Target, a nucleoside 2-deoxyribosyltransferase from Hypocreales, possibly one domain of it: MSASIVLAPERPAPDSGSRKAIFLAGTTSPTGEPDWRLTLTDALSNFPITIYNPKRNDWDAIWKEDFSDDRWAEQVQWELEMQDKADIVVVFLHGVSPAPISLLELGLCVKSGRAIVCALEGYTKRGNVEAVCRRYGAKLVSLEKDLIDAVIERLSQL
Starting binder, a 65-residue minibinder: MSLDALLERFEKGEADEDNLAELAEYKKESEKDPELRKAMYTALAKKPKSESAKKNFEAVSDLLA

Backbone model:
């Protein structure tokens, strides 16, 4: 079976629990380049995996970012739950933005050995990300194509 | 045939029933040979260029599921 895409706030099918799952954390800001989540998803399209994609097209910047807004709360709860379920948490960091929530998500998952991090050279806090990855043994790459290769290698090991 | 030659047939959409059976034997060996497993997963990263190649990739994916 080809890759299954679960886009927030949808939940994976009940019978998908045996498939390896990948969560796509990281930069959501426009970069002027193709969307890295779509590039990675396309590269993995033939793999027998489930991809949890938090970047929905109907996200609205008007939403309050606290628990007074049920739409925001649903999204954040979905993100935390899918990250907990994923076998691989991909963290992609582009220099276009500081991505503070992505850094928080890296901190939540790095000790479990599930993180694969791509921090491009333009990312301002790349040095701190490198220090975290070195300390906890997380895979860190500098190029998007190397991220794809690292994910494929990890899948072959699971 | 070698795993590389076999996977090339799948990539081209030229695999037959005997090729699928041979690939299944490689899948069994891959459970204790990481290089074979990596080669099979690396093949899934390629882009099928025809409907027959896409069906071949689905068979490889199902085998590895």
């Amino acid at each position: 079976m080809s890759a299954s895409i679960v886009l927030a706030p949808e939940r994976p099918a009940p019978d998908s629990g045996s498939r390896k799952a990948i969560f796509l954390a990281g930069t959501t800001s426009p970069t002027g380049e193709p969307d890295w989540r779509l590039t990675l998803t396309d590269a993995l399209s033939n793999f027998p995996i489930t991809i949890y994609n938090p970047k929905r097209n109907d996200w609205d910047a008007i939403w309050k970012e606290d628990f007074s807004d049920d739409r925001w709360a649903e999204q954040v709860q979905w993100e935390l739950e899918m990250q907990d379920k994923a076998d691989i948490v991909v963290v992609f960091l582009h220099g276009v933005s500081p991505a503070p929530i992505s850094l928080l998500e890296l901190g939540l998952c790095v000790k479990s050995g599930r993180a694969i991090v791509c921090a491009l050279e333009g990312y301002t806090k790349r040095g701190n990300v490198e220090a975290v990855c070195r300390r906890y043994g997380a895979k860190l790459v500098s190029l998007e194509k190397d991220l794809i290769d690292a994910v494929i290698e990890r899948l072959s090991q699971l | 045939m070698s795993l590389d030659a076999l996977l090339e047939r799948f990539e081209k959409g030229e695999a037959d029933e005997d090729n699928l059976a041979e690939l299944a034997e490689y899948k069994k060996e891959s459970e204790k040979d990481p290089e074979l497993r990596k080669a099979m997963y690396t093949a899934l990263a390629k882009k099928p260029k025809s409907e027959s190649a896409k069906k071949n990739f689905e068979a490889v994916s199902d085998l590895l599921a």

The site on the target combines a loop (Asn46, Phe47, Pro48), the chain start around Ser2, a helix near the chain end (Ile152, Glu153, Leu155, Ser156), Leu158 just beyond it, and the helical pair Asp42 and Ala43. The starting binder meets it with helices 3 and 4 and the loop between them. On helix 3, binder Arg37 hydrogen-bonds to the backbone of target Ser156 and Leu158, while Tyr41, Leu44 and Ala45 cover Phe47 and its neighbours. In the binder's loop, Lys46 makes a backbone hydrogen bond to Asn46 and Lys47 forms a salt bridge with Asp42. On helix 4, Phe57 lies against Asn46, Ser61 and Asp62 reach the backbone near the target's chain start, and the terminal Ala65 rests on Pro48. Structures and binding outcomes alike are computed from a modelled interface; nothing here is measured.

The first mutant is L44S+E58T. Binder Leu44, on helix 3, sits against target Asn46 and Phe47 and makes a backbone hydrogen bond to Asn46; Glu58, on helix 4, only grazes Met1 and Ser2. Provided L44S+E58T is present, the binder's hold on the target is predicted to loosen greatly, so the baseline stays. The model settles on no reliable placement, leaving no new contacts to read. Losing leucine's greasy bulk beside Phe47 is a plausible cause, but the pair does not separate the two swaps.

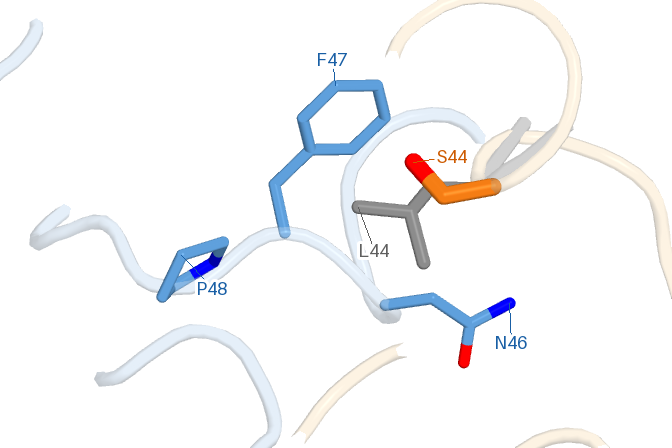
Close-up of L44S, with the old side chain in gray, the new one in orange and target residues Asn46, Phe47 and Pro48 in blue. Only one of the repeated predictions is pictured each time, with dashes for its possible hydrogen bonds; the text follows the consensus of the predictions, so the two can differ.

The next mutant, N19D, changes a helix 2 residue that has no steady contact with the target. Engagement of the target by the N19D variant is predicted to persist essentially unchanged, and the baseline is kept. Asp19 touches nothing on the target either, so the added negative charge probably lies too far from the interface to matter.

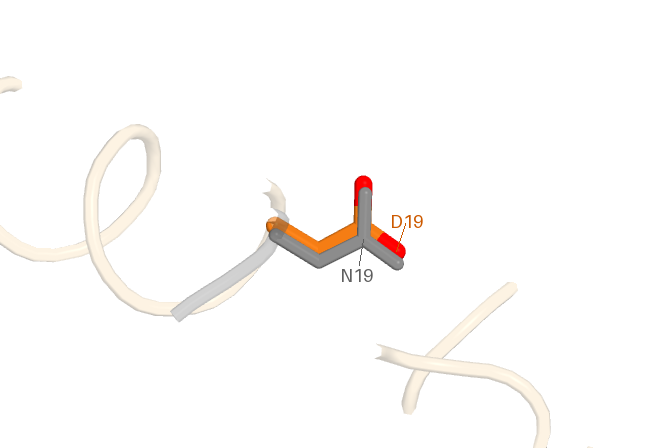
Close-up of N19D, where no target residue is close enough to be drawn.

Y41E alters the middle of helix 3, where binder Tyr41 lies over target Phe47, Leu155 and Ser156. Y41E is predicted to weaken binding to the target severely, and the swap is dropped. The modelled complex is too uncertain to give Glu41 any dependable contacts. A charged side chain is probably a poor replacement for an aromatic ring beside Phe47 and Leu155.

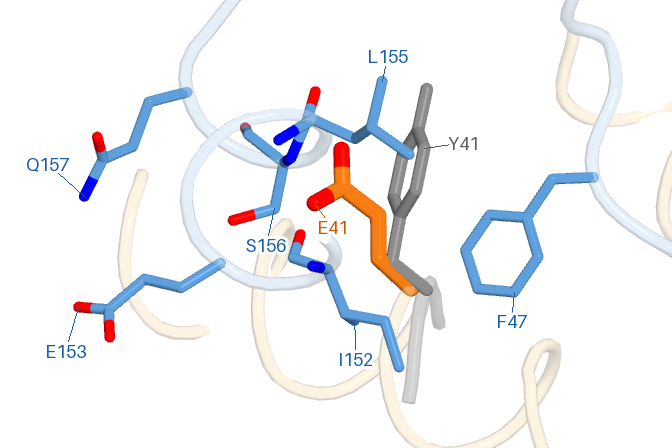
Close-up of Y41E laid onto the earlier design's pose, with target residues including Phe47, Leu155 and Ser156.

Y41F+T42N returns to that position and also changes its neighbour. Tyr41 has the contacts just described, and binder Thr42 makes only marginal contact with target Ile152. Y41F+T42N is flagged as predicted to be tighter than the baseline, by a plain margin, and both swaps are carried forward. Phe41 keeps all three of tyrosine's contacts, and Asn42 still meets Ile152 only lightly. Removing the ring's hydroxyl may suit the greasy surroundings, though the two swaps are never separated.

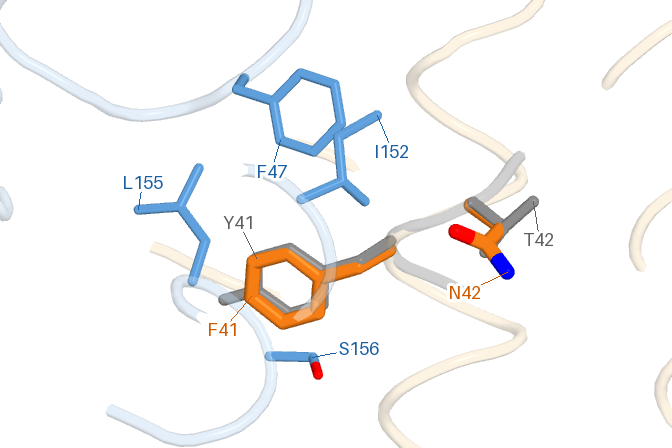
Close-up of Y41F+T42N, with target residues Phe47, Ile152, Leu155 and Ser156.

F41D now replaces the new phenylalanine, which covers target Phe47, Leu155 and Ser156. The model expects F41D to leave the binder's hold on the target much looser than the baseline's, so Phe41 stays. No trustworthy pose emerges for Asp41. As with glutamate, the likely problem is a negative charge where the target offers mainly nonpolar surface.

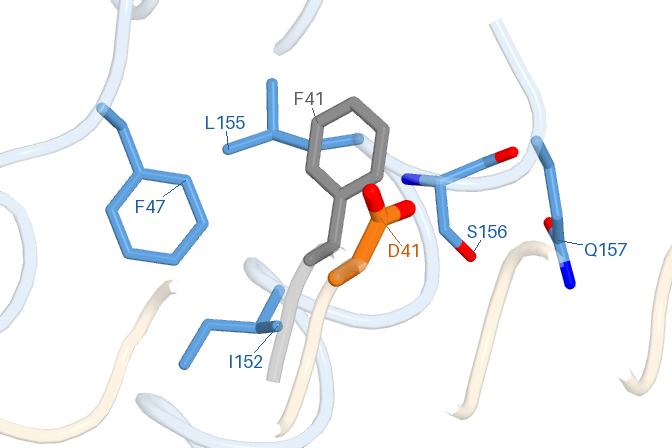
Close-up of F41D laid onto the earlier design's pose, with target residues including Phe47, Leu155 and Ser156.

N56Q lengthens a helix 4 side chain that has no steady contact with the target. The N56Q variant is predicted to bind less strongly, by a plain margin, and the baseline stands. Gln56 also makes no steady contact, while nearby binder Glu58 gains a backbone-to-backbone hydrogen bond with target Met1. The contacts do not explain the predicted loss.

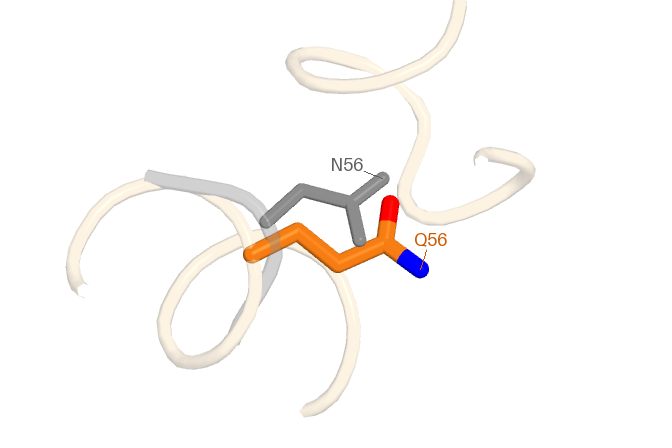
Close-up of N56Q, where no target residue is close enough to be drawn.

L64Y+A65S changes the last two residues of the binder. Leu64 only brushes target Pro48, whereas Ala65 rests against it. Provided L64Y+A65S is present, the binder's hold is expected to loosen greatly, and neither swap is kept. The pose is unreliable, so the fate of the Pro48 contact is unknown. Extra size and polarity at this end may fit poorly, but the mutant cannot say which swap is responsible.

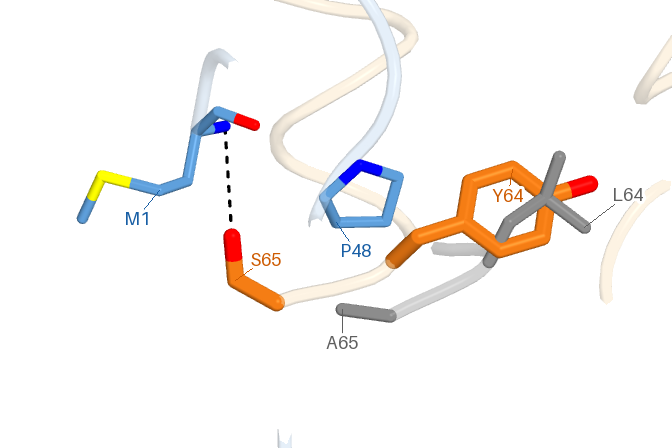
Close-up of L64Y+A65S, with target residues Met1 and Pro48.

F57Y adds a hydroxyl to the helix 4 ring that lies against target Asn46. Engagement of the target by the F57Y variant is predicted to wane, plainly though not drastically, and Phe57 remains. Tyr57 still covers Asn46. Elsewhere, binder Lys47 gains a hydrogen bond to the backbone of Asp42, and Ser61 settles against Met1. These contacts give no clear reason for the loss.

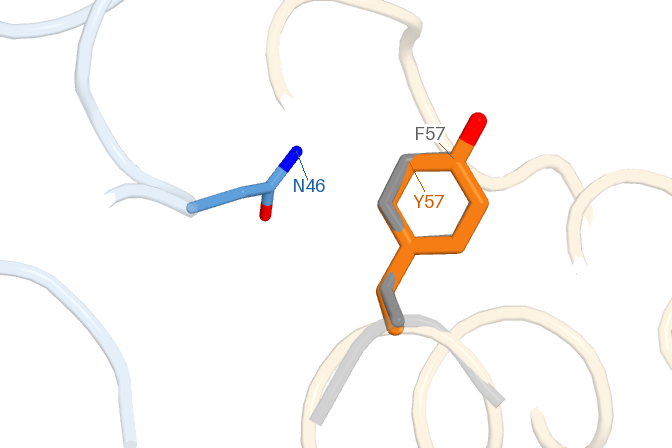
Close-up of F57Y, with target residue Asn46.

D62E lengthens an acidic side chain on helix 4 while keeping its charge. In the baseline, Asp62 hydrogen-bonds to the backbone of target Met1. D62E is predicted to strengthen binding to the target by a large margin, and it joins Y41F and T42N in the baseline. Glu62 itself has no steady contact. Instead, binder Lys47 gains a hydrogen bond to the backbone of Asp42, and Ser61 gains one to Ser2. These gains may outweigh the lost one, although the Lys47 bond also appears with F57Y, which is predicted to fare worse, so it cannot suffice alone.

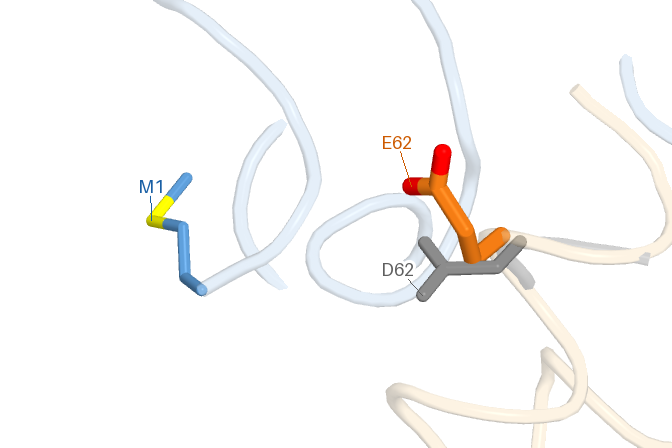
Close-up of D62E, with target residue Met1.

S61N+A65M affects two contacts on the helix 4 side. Ser61 hydrogen-bonds to target Ser2 and to the backbone of Asn46, and Ala65 rests on Pro48. S61N+A65M is flagged as predicted to be far looser than the baseline, which is retained. No contacts can be assigned with confidence. Both new side chains are larger, so crowding is possible, but their effects remain entangled.

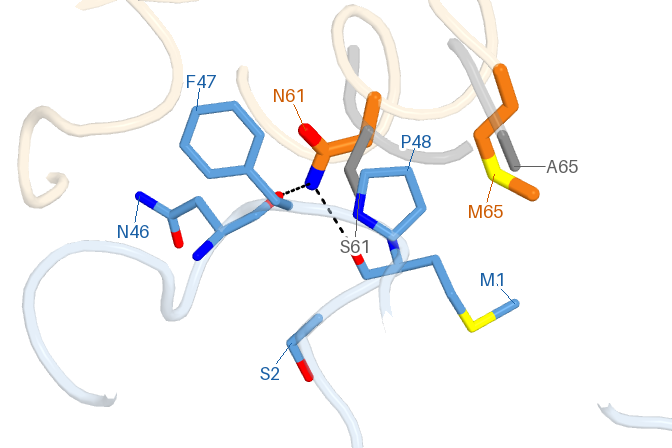
Close-up of S61N+A65M, with target residues including Ser2, Asn46 and Pro48.

F57Q replaces the aromatic ring against target Asn46 with a polar chain. The swap is predicted to leave the binder's hold on the target far looser than the baseline's, and it is rejected. Gln57 barely reaches Asn46; binder Leu44 also loses its packing there, and Ser61 its hydrogen bond to Ser2. Glutamine probably cannot replace the ring's broad nonpolar surface.

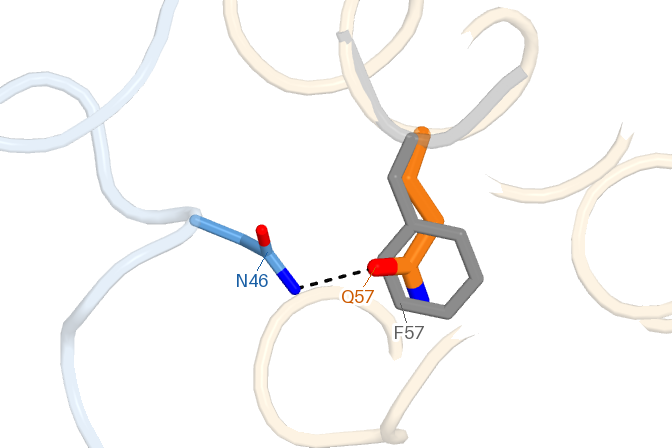
Close-up of F57Q, with target residue Asn46.

F41S+F57Y changes both aromatic positions. Phe41 covers target Phe47, Leu155 and Ser156, and Phe57 covers Asn46. The F41S+F57Y variant is predicted to bind much less strongly, so both phenylalanines stay. The interface is not modelled reliably. Serine's small, polar side chain likely gives up most of the cover over Phe47, but F41S is not tested alone.

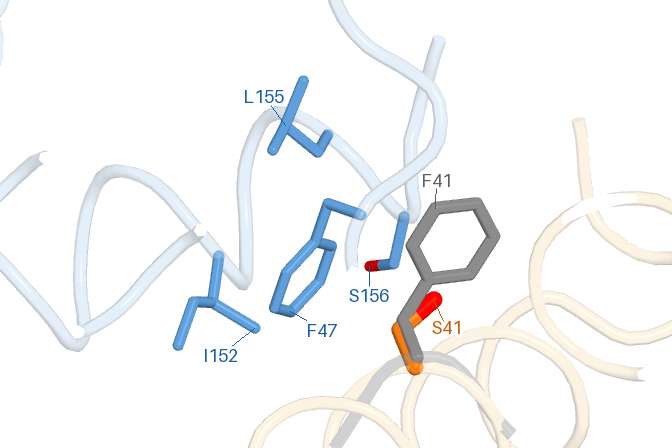
Close-up of F41S laid onto the earlier design's pose, with target residues Phe47, Ile152, Leu155 and Ser156.

A65Q enlarges the terminal residue, whose small side chain rests on target Pro48. Provided A65Q is present, the binder's hold is predicted to loosen severely, and Ala65 is retained. Gln65 keeps the Pro48 contact and adds a hydrogen bond to target Arg19, but binder Ser61 loses its bond to Ser2. The larger polar side chain may disturb its surroundings by more than the new bond repays.

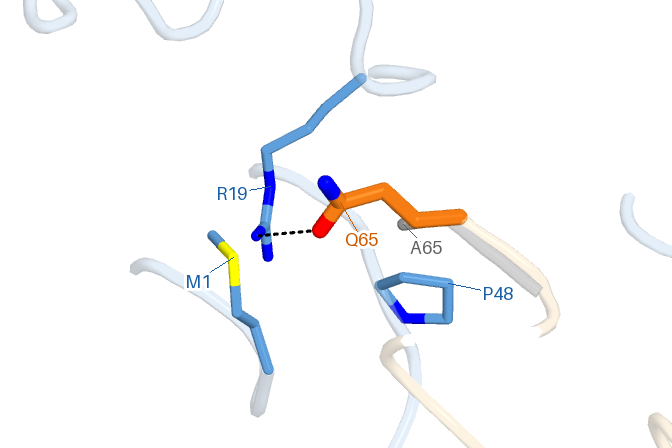
Close-up of A65Q, with target residues Met1, Arg19 and Pro48.

F57M+S61A removes the ring beside target Asn46 and the hydroxyl that bonds to Ser2 and the Asn46 backbone. Engagement of the target by this variant is predicted to wane by a plain margin, leaving the baseline in place. Met57 has no steady contact, Ala61 only skims Ser2, Asn46 and Pro48, and binder Leu44 no longer packs on Asn46. Lost aromatic cover and lost hydrogen bonding could each contribute.

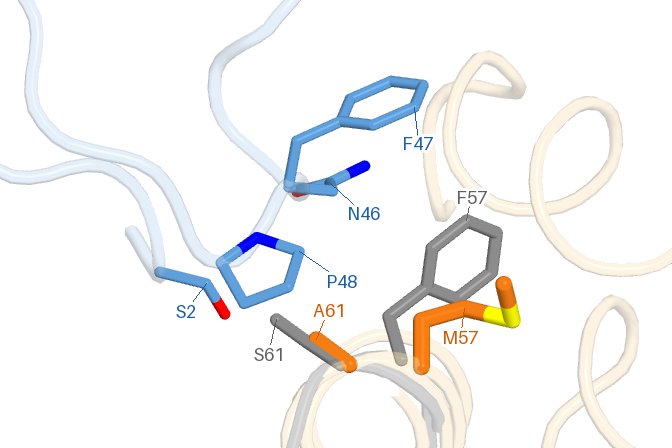
Close-up of F57M+S61A, with target residues Ser2, Asn46, Phe47 and Pro48.

R37Q+F57P alters both helices. Arg37 hydrogen-bonds to the backbone of target Ser156 and Leu158 and lies against Ser156; Phe57 covers Asn46. R37Q+F57P is predicted to weaken binding to the target drastically, and neither swap is adopted. No dependable contacts remain to compare. Proline tends to disrupt helices, which may matter as much as losing arginine's reach and charge.

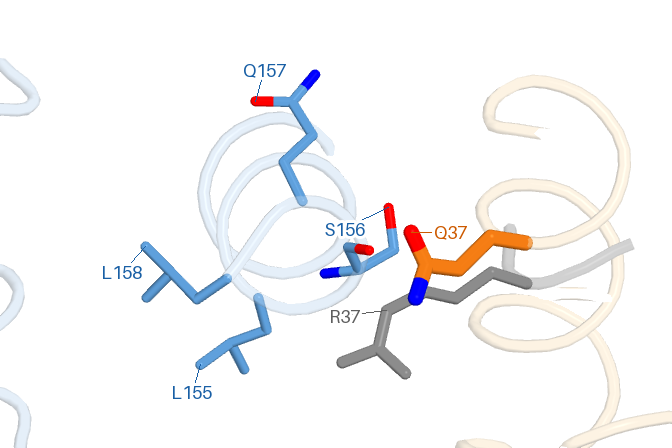
Close-up of R37Q laid onto the earlier design's pose, with target residues Leu155, Ser156, Gln157 and Leu158.

L64F places a ring next to the binder's terminus, where Leu64 only brushes target Pro48. L64F is flagged as predicted to be far looser than the baseline, which stands. Phe64 touches Pro48 just as lightly, while Ala65 loses its packing on Pro48 and Leu44 its packing on Asn46. The bulkier ring may displace these neighbours.

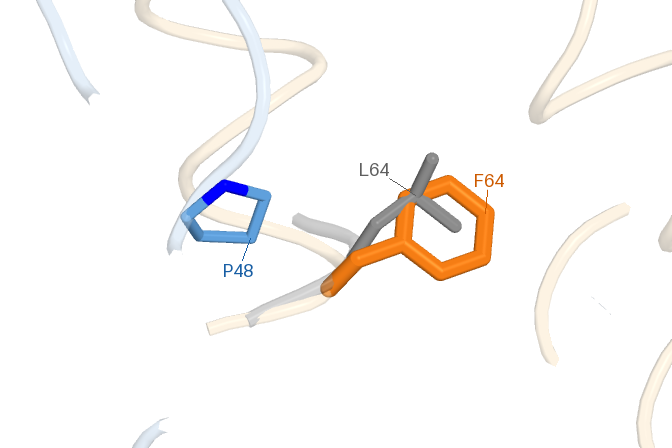
Close-up of L64F, with target residue Pro48.

The overall best is therefore the baseline carrying Y41F, T42N and D62E, predicted to bind far more strongly than the starting binder.

Final binder: MSLDALLERFEKGEADEDNLAELAEYKKESEKDPELRKAMFNALAKKPKSESAKKNFEAVSELLA

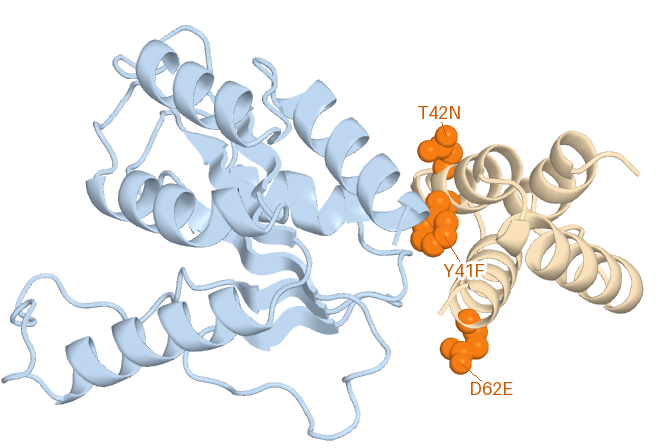
The whole final complex, with the target in pale blue, the binder in pale orange and the side chains that differ from the start as orange spheres.

The predictions favor a binder that covers the target's Phe47, Leu155 and Ser156 with an aromatic side chain at position 41. Phenylalanine is in the best design, and both acidic replacements are predicted to fare far worse. Position 57 also favors phenylalanine against Asn46: tyrosine is predicted to be weaker and glutamine much weaker, while methionine and proline appear only in losing pairs. Leu44 supplies nonpolar cover for Asn46 and Phe47, though its one replacement comes with a second swap. At the terminus, the predictions favor keeping Leu64 and small Ala65, since L64F and A65Q each cost much of the predicted hold. Around these, Arg37 and Ser61 offer hydrogen bonds worth preserving, with the caution that both are changed only in pairs, and Lys47 offers a positive charge to Asp42 that is never tested. Glutamate is favored over aspartate at position 62, for reasons the contacts only partly show. What to avoid is acid at position 41, loss of the ring at 57 and added bulk at the terminus; a new hydrogen bond, as A65Q shows, is no guarantee of a better predicted interface.